Student: What surface does this nanobody cover on its target, a plasmid stabilization system protein from Cyanobacteriota? I have both sequences, numbered sequentially along each chain rather than by an antibody scheme.

Target: MSQYIISQPASRDLQDILNYFAVENVNASERFLQSFNKKCQQLVSFPNMGRQYDNLRLGLRGLPLDGYIILYQVGKDRIEIVRVVSGKRNLETLFANPEEE

Starting binder: AVQLQASGGGFVQPGGSLRLSCAASGFTVSSYEMNWFRQAPGKEREFVSPIFSNGIYTYYADSVKGRFTISRDNSKNTVYLQMNSLRAEDTATYYCAKDADKDSGQEPPQYWGQGTQVTVSS

Predicted complex (target, then binder):
């Protein structure tokens, strides 16, 4: 495992989160981004570190970060970040009920 | 200085139980994500389980799900790993780790303590 990529949906999720933090405190936005990057690097080293979410999508895993969950899948040569969502939400409704997106 | 001291390892028969302790100094365990990892000889380190600052949310690696339980005692600044129904495959050095300090850009993503050896053998 040598790298990760961020999907377009996850990039949109991340941007929304950063904008939310920047309204209150630009430093909070920068710290979240730094923490996100560190967590993604952890996933490169420990691809199975995240909780399994096979009930939502086969092969899906999630790693918590500051009240959010980094949802990802493990490929042959890379980690793909699929979504970044609030950990307070019922993730089953996120994939089973799209109007909550 | 941040220090993590894992203890409670030993020899145990298959089906037995052990409780590992990770005593921390230099920081408050309830303020950080704490993790257990293990490494068997000749293998890469394997993630076991986290415990988050709220103390409620946790999960486990597939290989230990249903058999291991992570917990924390804030009054003793200590994290525990209760290991039940031990198998030969659980033989490893077990490490507790503190998630990276977000104020320290020079530390690796995780800070490792000394490990404790668990040997499951008949």
């Amino acid at each position: 495992m040598s790298q990760y990529i961020i999907s377009q949906p996850a990039s949109r999720d991340l941007q929304d989160i950063l904008n939310y933090f920047a309204v209150e405190n630009v430093n909070a936005s920068e710290r979240f981004l730094q923490s996100f990057n560190k967590k993604c690097q952890q996933l490169v080293s420990f691809p199975n570190m995240g909780r399994q979410y096979d009930n939502l999508r086969l092969g899906l895993r999630g790693l918590p970060l500051d009240g959010y969950i980094i949802l990802y899948q493990v490929g042959k040569d890379r980690i793909e970040i699929v979504r970044v969502v609030s950990g307070k939400r019922n993730l089953e409704t996120l994939f089973a009920n799209p109007e909550e997106e | 200085a941040v220090q993590l001291q894992a203890s409670g390892g030993g020899f145990v028969q298959p089906g037995g139980s052990l409780r590992l302790s990770c005593a921390a100094s230099g920081f408050t365990v309830s303020s950080y994500e704490m993790n257990w990892f293990r490494q068997a000889p000749g293998k890469e380190r394997e993630f076991v389980s986290p415990i988050f600052s709220n103390g409620i949310y946790t999960y486990y690696a597939d290989s230990v799900k249903g058999r291991f339980t992570i917990s924390r005692d804030n009054s003793k600044n200590t994290v525990y790993l209760q290991m039940n129904s031990l198998r030969a495959e659980d033989t490893a050095t077990y490490y507790c780790a503190k998630d990276a300090d977000k104020d320290s850009g020079q530390e690796p993503p995780q800070y490792w303590g000394q490990g404790t050896q668990v040997t499951v053998s008949s």

Tutor: It covers a helix bearing Lys38, Lys39 and Gln42, a loop running through Phe46, Met49 and Arg51, and a strand containing Pro64. The structures are computed, so every effect on binding is a prediction, not a measurement. We compare each design with the reference, the best one so far, beginning with the starting binder.

Student: What does Phe52Tyr + Tyr59Trp do in the binder's CDR2?

Tutor: Computed binding goes down. In the reference, Phe52 rests on target Pro64, while Tyr59 lies along target Met49, Gly50 and Arg51 and hydrogen-bonds to the Met49 backbone. The variant has no reliable bound arrangement, so its contacts cannot tell us which mutation is responsible.

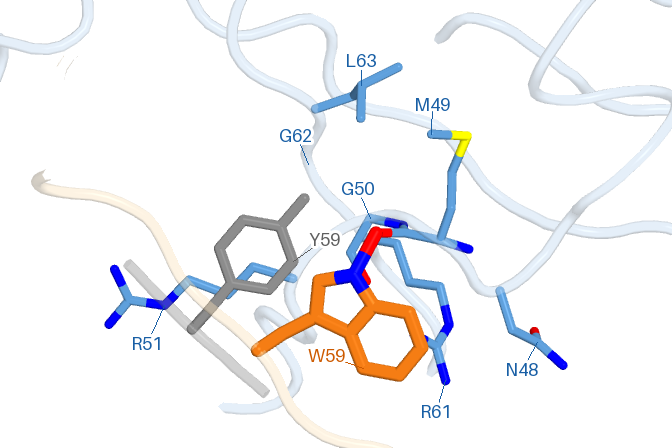
Binder Tyr59Trp is shown near target Met49, Gly50 and Arg51, with the old side chain gray, the new one orange and target residues blue. These views use one predicted model apiece and draw its polar contacts as dashes; the discussion ignores those that don't recur across predictions.

Student: How about Tyr57Phe + Tyr59Asp in the same loop?

Tutor: That pair is expected to hurt. Binder Tyr57 sits against target Arg51 and Pro64 and hydrogen-bonds to target Arg51 and Tyr53. The mutations remove its hydroxyl and the ring at 59. Either loss could matter, and the variant's placement is too uncertain to say more.

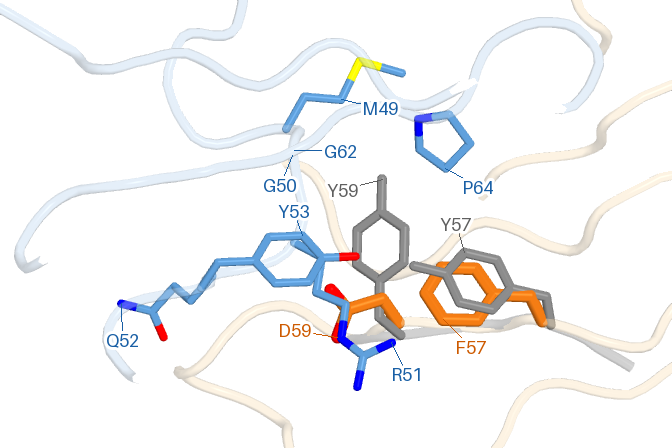
Tyr57Phe + Tyr59Asp is laid onto the reference pose, near target Met49, Arg51, Tyr53 and Pro64.

Student: And Phe52Val alone?

Tutor: It is predicted to destabilize the complex. Valine is still hydrophobic, but may be too short to replace a ring lying against target Pro64. That is an inference, since no dependable pose emerges.

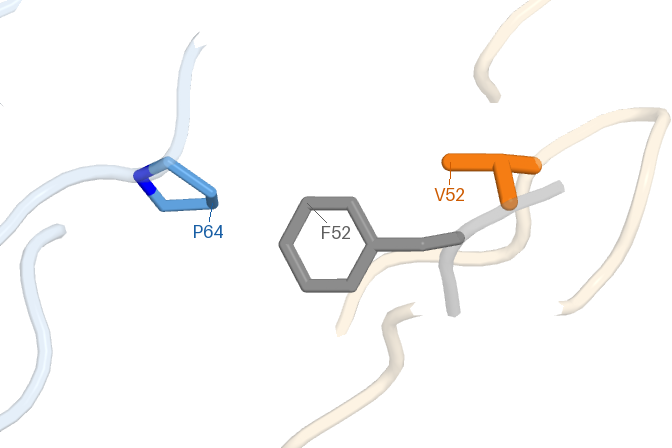
Phe52Val is shown beside target Pro64.

Student: What happens with Tyr57Phe + Asp103Asn, which also alters CDR3?

Tutor: Computed binding is about unchanged, so the reference stays. Phe57 loses the hydrogen bonds but still leans on target Arg51 and Pro64. Binder 103 only grazes the helix around target Arg31 in either form. Meanwhile, binder Asp99 gains a salt bridge, and the Ala100 backbone a hydrogen bond, to target Lys38. The hydroxyl at 57 looks dispensable, though those gains could mask a cost.

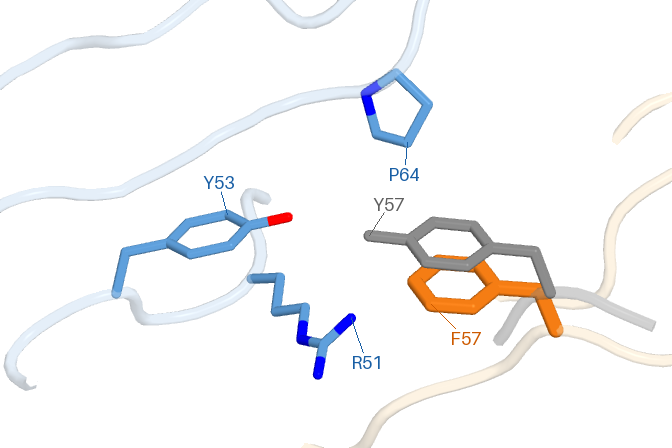
Tyr57Phe appears with target Arg51, Tyr53 and Pro64.

Student: What about Tyr57Arg + Asp103Ser?

Tutor: This design is expected to hurt binding. It cannot be placed on the target with confidence. Since Asp103 makes so little contact, I suspect the swap of an aromatic ring for a positive charge beside target Arg51, but the pair does not isolate it.

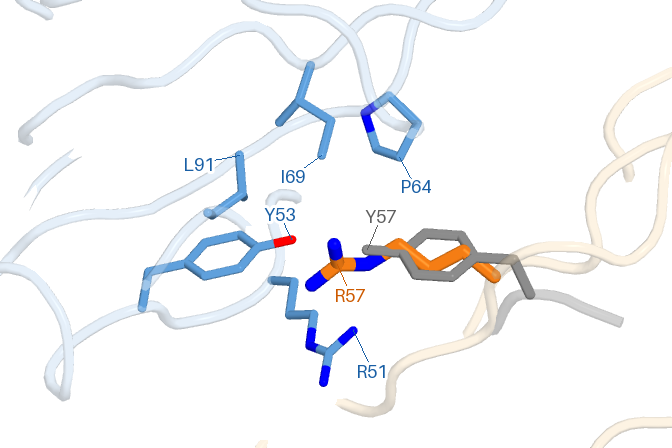
Tyr57Arg is overlaid on the reference pose beside target Arg51, Tyr53 and Pro64.

Student: How does Glu33Asp in CDR1 fare?

Tutor: Computed binding goes up sharply, and this design becomes the reference. Both acids form a salt bridge with target Lys39, so the contacts alone do not explain the gain. Aspartate is one methylene shorter, and may hold its charge in a better position with less flexibility to lose.

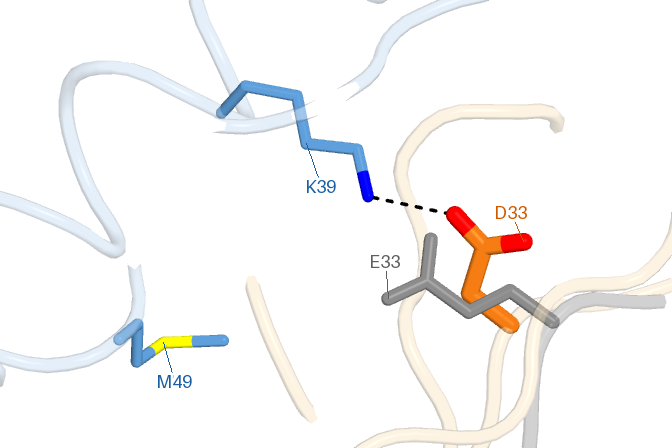
Glu33Asp is shown with target Lys39 and Met49.

Student: With Asp33 carried forward, what does Phe52Trp + Ser104Tyr do?

Tutor: It is predicted to destabilize the complex greatly. Trp52 keeps the contact with target Pro64 and adds Leu63. Tyr104 settles against target Arg31, where serine only brushed Lys38. Elsewhere, however, binder Arg45 leaves target Phe46, and the binder's Pro109 backbone loses its hydrogen bond to target Gln42. The bulkier residues may gain local contact by shifting the rest of the interface.

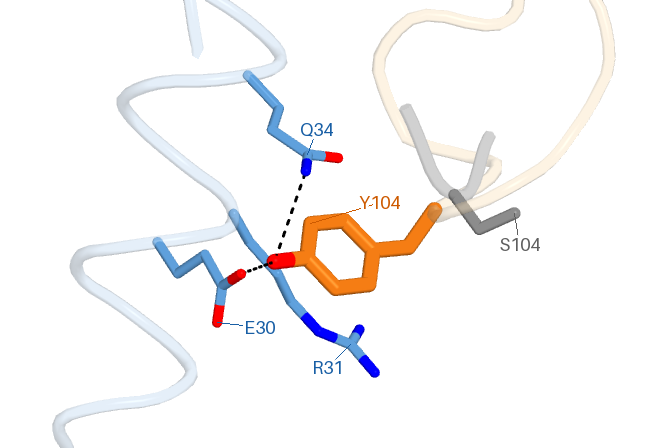
Ser104Tyr appears near target Glu30, Arg31 and Gln34.

Student: What about Asp99Glu in CDR3?

Tutor: Computed binding falls. Asp99 both pairs with target Lys39 and hydrogen-bonds to target Gln42. Glutamate keeps only the salt bridge, and a new bond from the binder's Glu107 backbone to target Lys38 does not compensate. The shorter acid seems better sized to serve both partners.

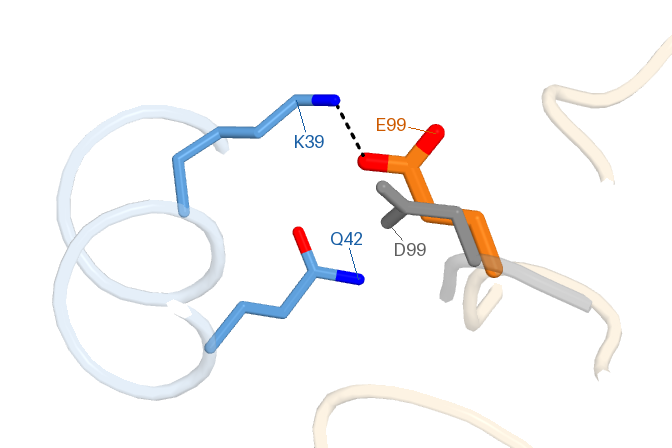
Asp99Glu is shown with target Lys39 and Gln42.

Student: And Ala100Thr + Gln110Phe, also in CDR3?

Tutor: Together they are expected to help, and both enter the reference. Gln110 lay against target Gln42, whereas Phe110 also reaches target Phe46 and Met49, a hydrophobic patch suited to a ring. Thr100 only skims target Lys38, to which the Ala100 backbone had a hydrogen bond. The added packing is a plausible cause, but neither mutation can take the credit alone.

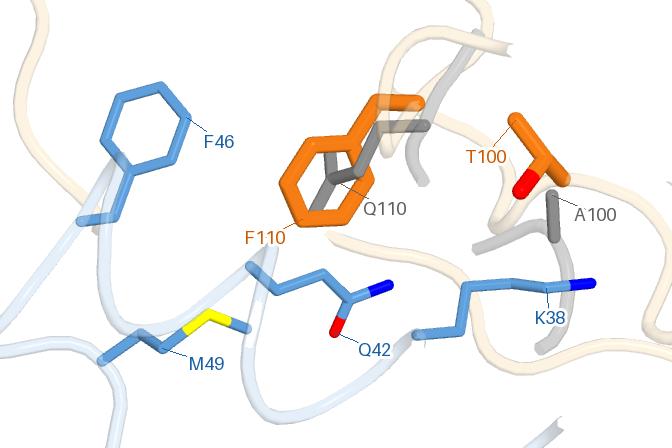
Ala100Thr + Gln110Phe appears with target Lys38, Gln42, Phe46 and Met49.

Student: What comes of Ser53Lys + Lys102Pro?

Tutor: The pair is predicted to stabilize the complex, and both are carried forward. In CDR2, Ser53 had no consistent partner, while Lys53 forms a salt bridge with target Asp66. In CDR3, Pro102 keeps the contact with target Ser35 and adds Gln34, but gives up a backbone hydrogen bond to Lys38. Binder Pro109 also gains target Gln41, as binder Tyr57 loses Pro64. The charge pair, a stiffer loop or both could account for the gain.

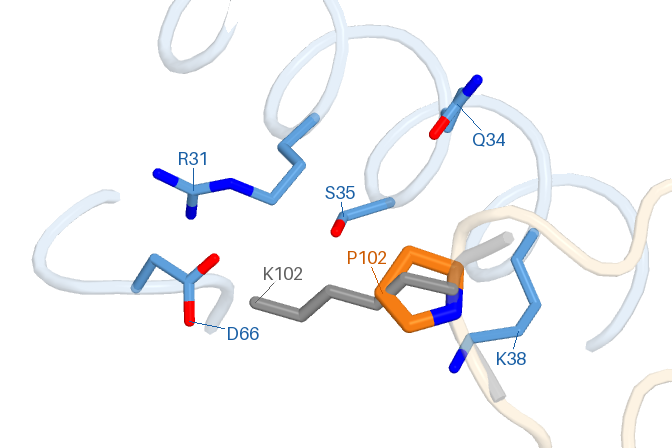
Lys102Pro is shown near target Gln34, Ser35 and Lys38.

Student: What does Tyr59Asp do by itself on this reference?

Tutor: Computed binding drops steeply. Here Tyr59 spans target Met49, Gly50, Arg51 and Pro64 and bonds to the Met49 backbone. Aspartate retains only contact with Arg51. A negative charge near that arginine seems a poor substitute for the broad ring, even with binder Thr100 gaining a hydrogen bond to target Lys38.

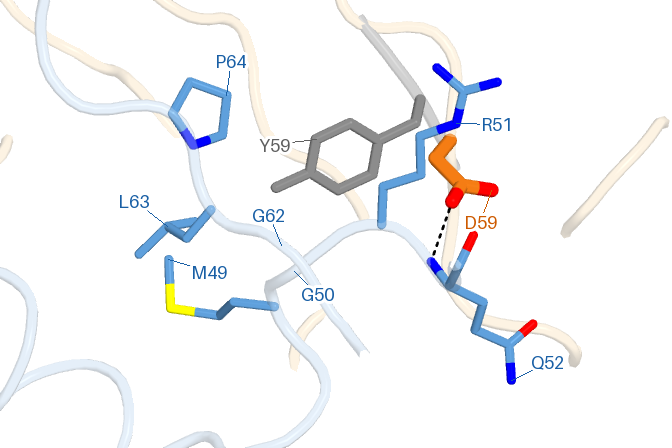
Tyr59Asp appears among target Met49, Gly50, Arg51 and Pro64.

Student: How about Asp99Ile + Phe110Tyr?

Tutor: That is expected to hurt badly. Ile99 touches target Lys38 and Gln42, but cannot make the salt bridge to Lys39 or the hydrogen bond to Gln42. Tyr110 bonds to Gln42 and keeps Phe46, but loses Met49. Binder Thr100 and Asp101 gain hydrogen bonds to target Lys38, Tyr57 replaces Tyr59 against target Pro64, and Pro102 leaves target Ser35. Losing the acid is my leading suspect, though the mutations are not separated.

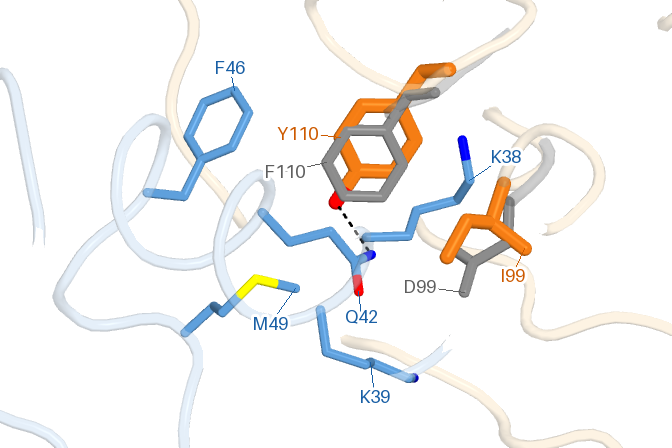
Asp99Ile + Phe110Tyr is shown with target Lys38, Lys39, Gln42, Phe46 and Met49.

Student: And Asp101Glu?

Tutor: It makes no clear difference to computed binding, and the reference stands. Either acid makes only glancing contact with target Lys38, so length probably matters little at this CDR3 position.

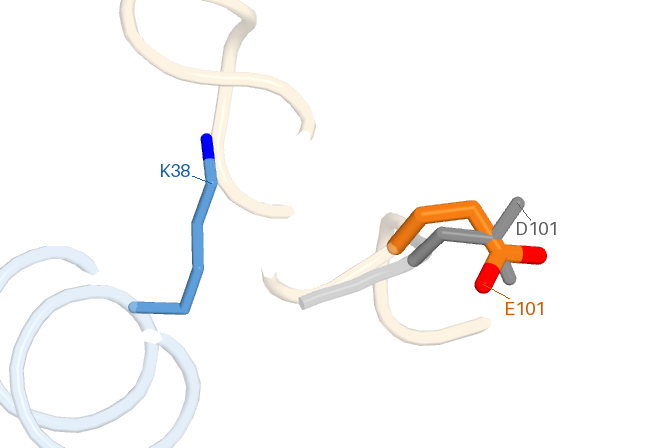
Asp101Glu appears beside target Lys38.

Student: What happens with Tyr59Ala?

Tutor: A large destabilization is predicted. Alanine still meets target Arg51, but loses the backbone hydrogen bond and the contacts with Met49, Gly50 and Pro64. Binder Phe47, Phe52 and Tyr57 pick up target Asn48, Leu63 and Pro64, respectively, apparently without replacing what tyrosine supplies.

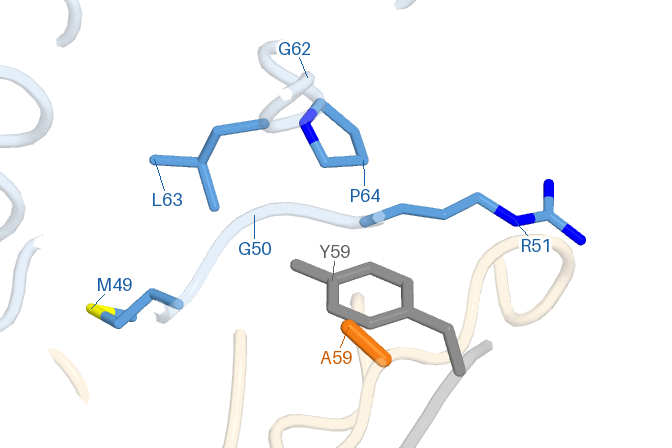
Tyr59Ala is shown with target Met49, Gly50, Arg51 and Pro64.

Student: What about Phe110Asn?

Tutor: Computed binding holds about level, so Phe110 stays. Asparagine trades the ring's packing against target Gln42, Phe46 and Met49 for a hydrogen bond to Gln42, and binder Thr100 gains one to target Lys38. Polar contacts may offset the lost packing, which cautions against crediting the earlier gain to the ring alone.

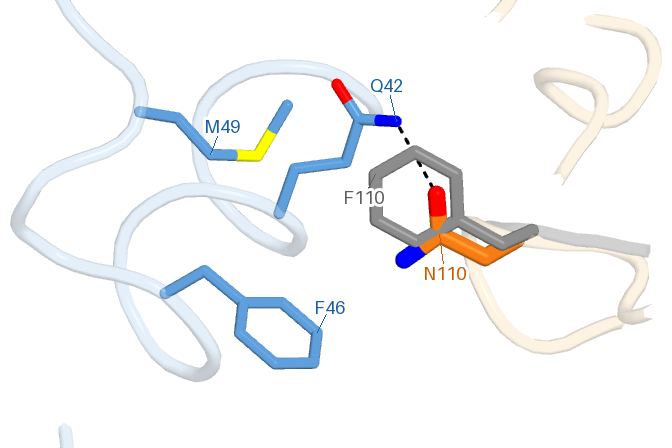
Phe110Asn appears with target Gln42, Phe46 and Met49.

Student: How does Tyr59Asn fare?

Tutor: Computed binding goes down a long way. Asn59 hydrogen-bonds to the backbone of target Asn48, Met49 and Gly50, but packs only against Arg51, while binder Tyr57 regains target Pro64. Together with the aspartate and alanine designs, this suggests that the tyrosine ring's fit matters more than extra hydrogen bonds.

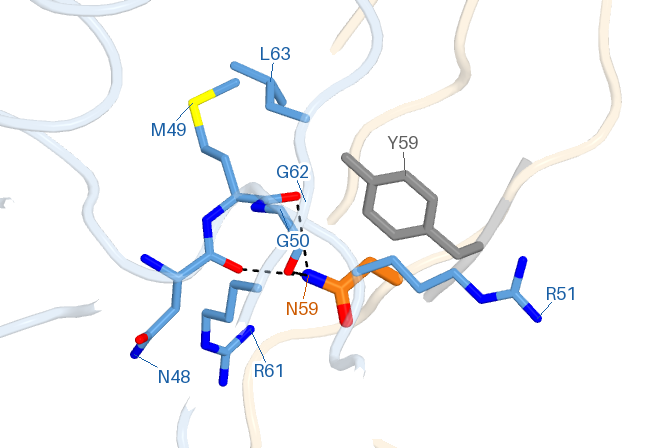
Tyr59Asn is shown near target Asn48, Met49, Gly50 and Arg51.

Student: Which design comes out best overall?

Tutor: The one carrying Glu33Asp + Ser53Lys + Ala100Thr + Lys102Pro + Gln110Phe. Its computed binding is far above that of the start, and its interface is modeled with confidence.

Final binder: AVQLQASGGGFVQPGGSLRLSCAASGFTVSSYDMNWFRQAPGKEREFVSPIFKNGIYTYYADSVKGRFTISRDNSKNTVYLQMNSLRAEDTATYYCAKDTDPDSGQEPPFYWGQGTQVTVSS

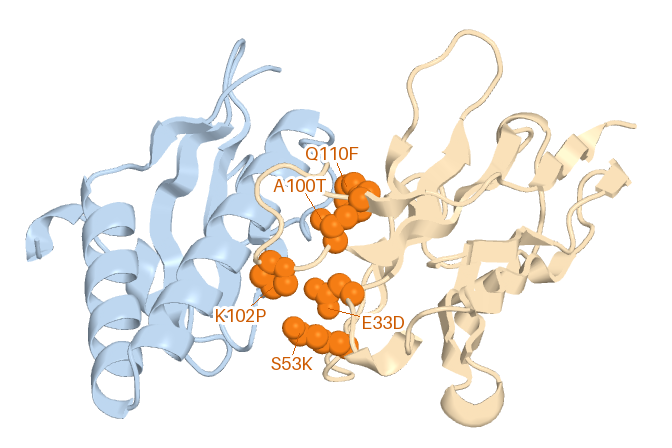
The whole final complex shows the target in pale blue and the binder in pale orange, with side chains that differ from the start as orange spheres.

Student: So what does this target want from a binder?

Tutor: The predictions favor short acids at binder 33 and 99, facing target Lys39, with aspartate ahead of glutamate at both. In CDR2 they favor Tyr59 along the target's Met49 to Arg51 loop, Phe52 on target Pro64, and probably an aromatic ring at 57 against target Arg51. Binder framework residues Phe37, Arg45, Phe47 and Trp112 cover target Phe46 and Met49, though no design varies them.

Binder Lys53, opposite target Asp66, and Pro102, on the target helix, are favored as a pair. There is latitude at binder 110, which accepts phenylalanine or asparagine, and at 101, which accepts either acid. The predictions argue against shrinking 52 or replacing Tyr59. Less certainly, because those mutations come paired with others, they also argue against a bulkier ring at 52, a positive charge at 57 and a hydrophobic residue at 99.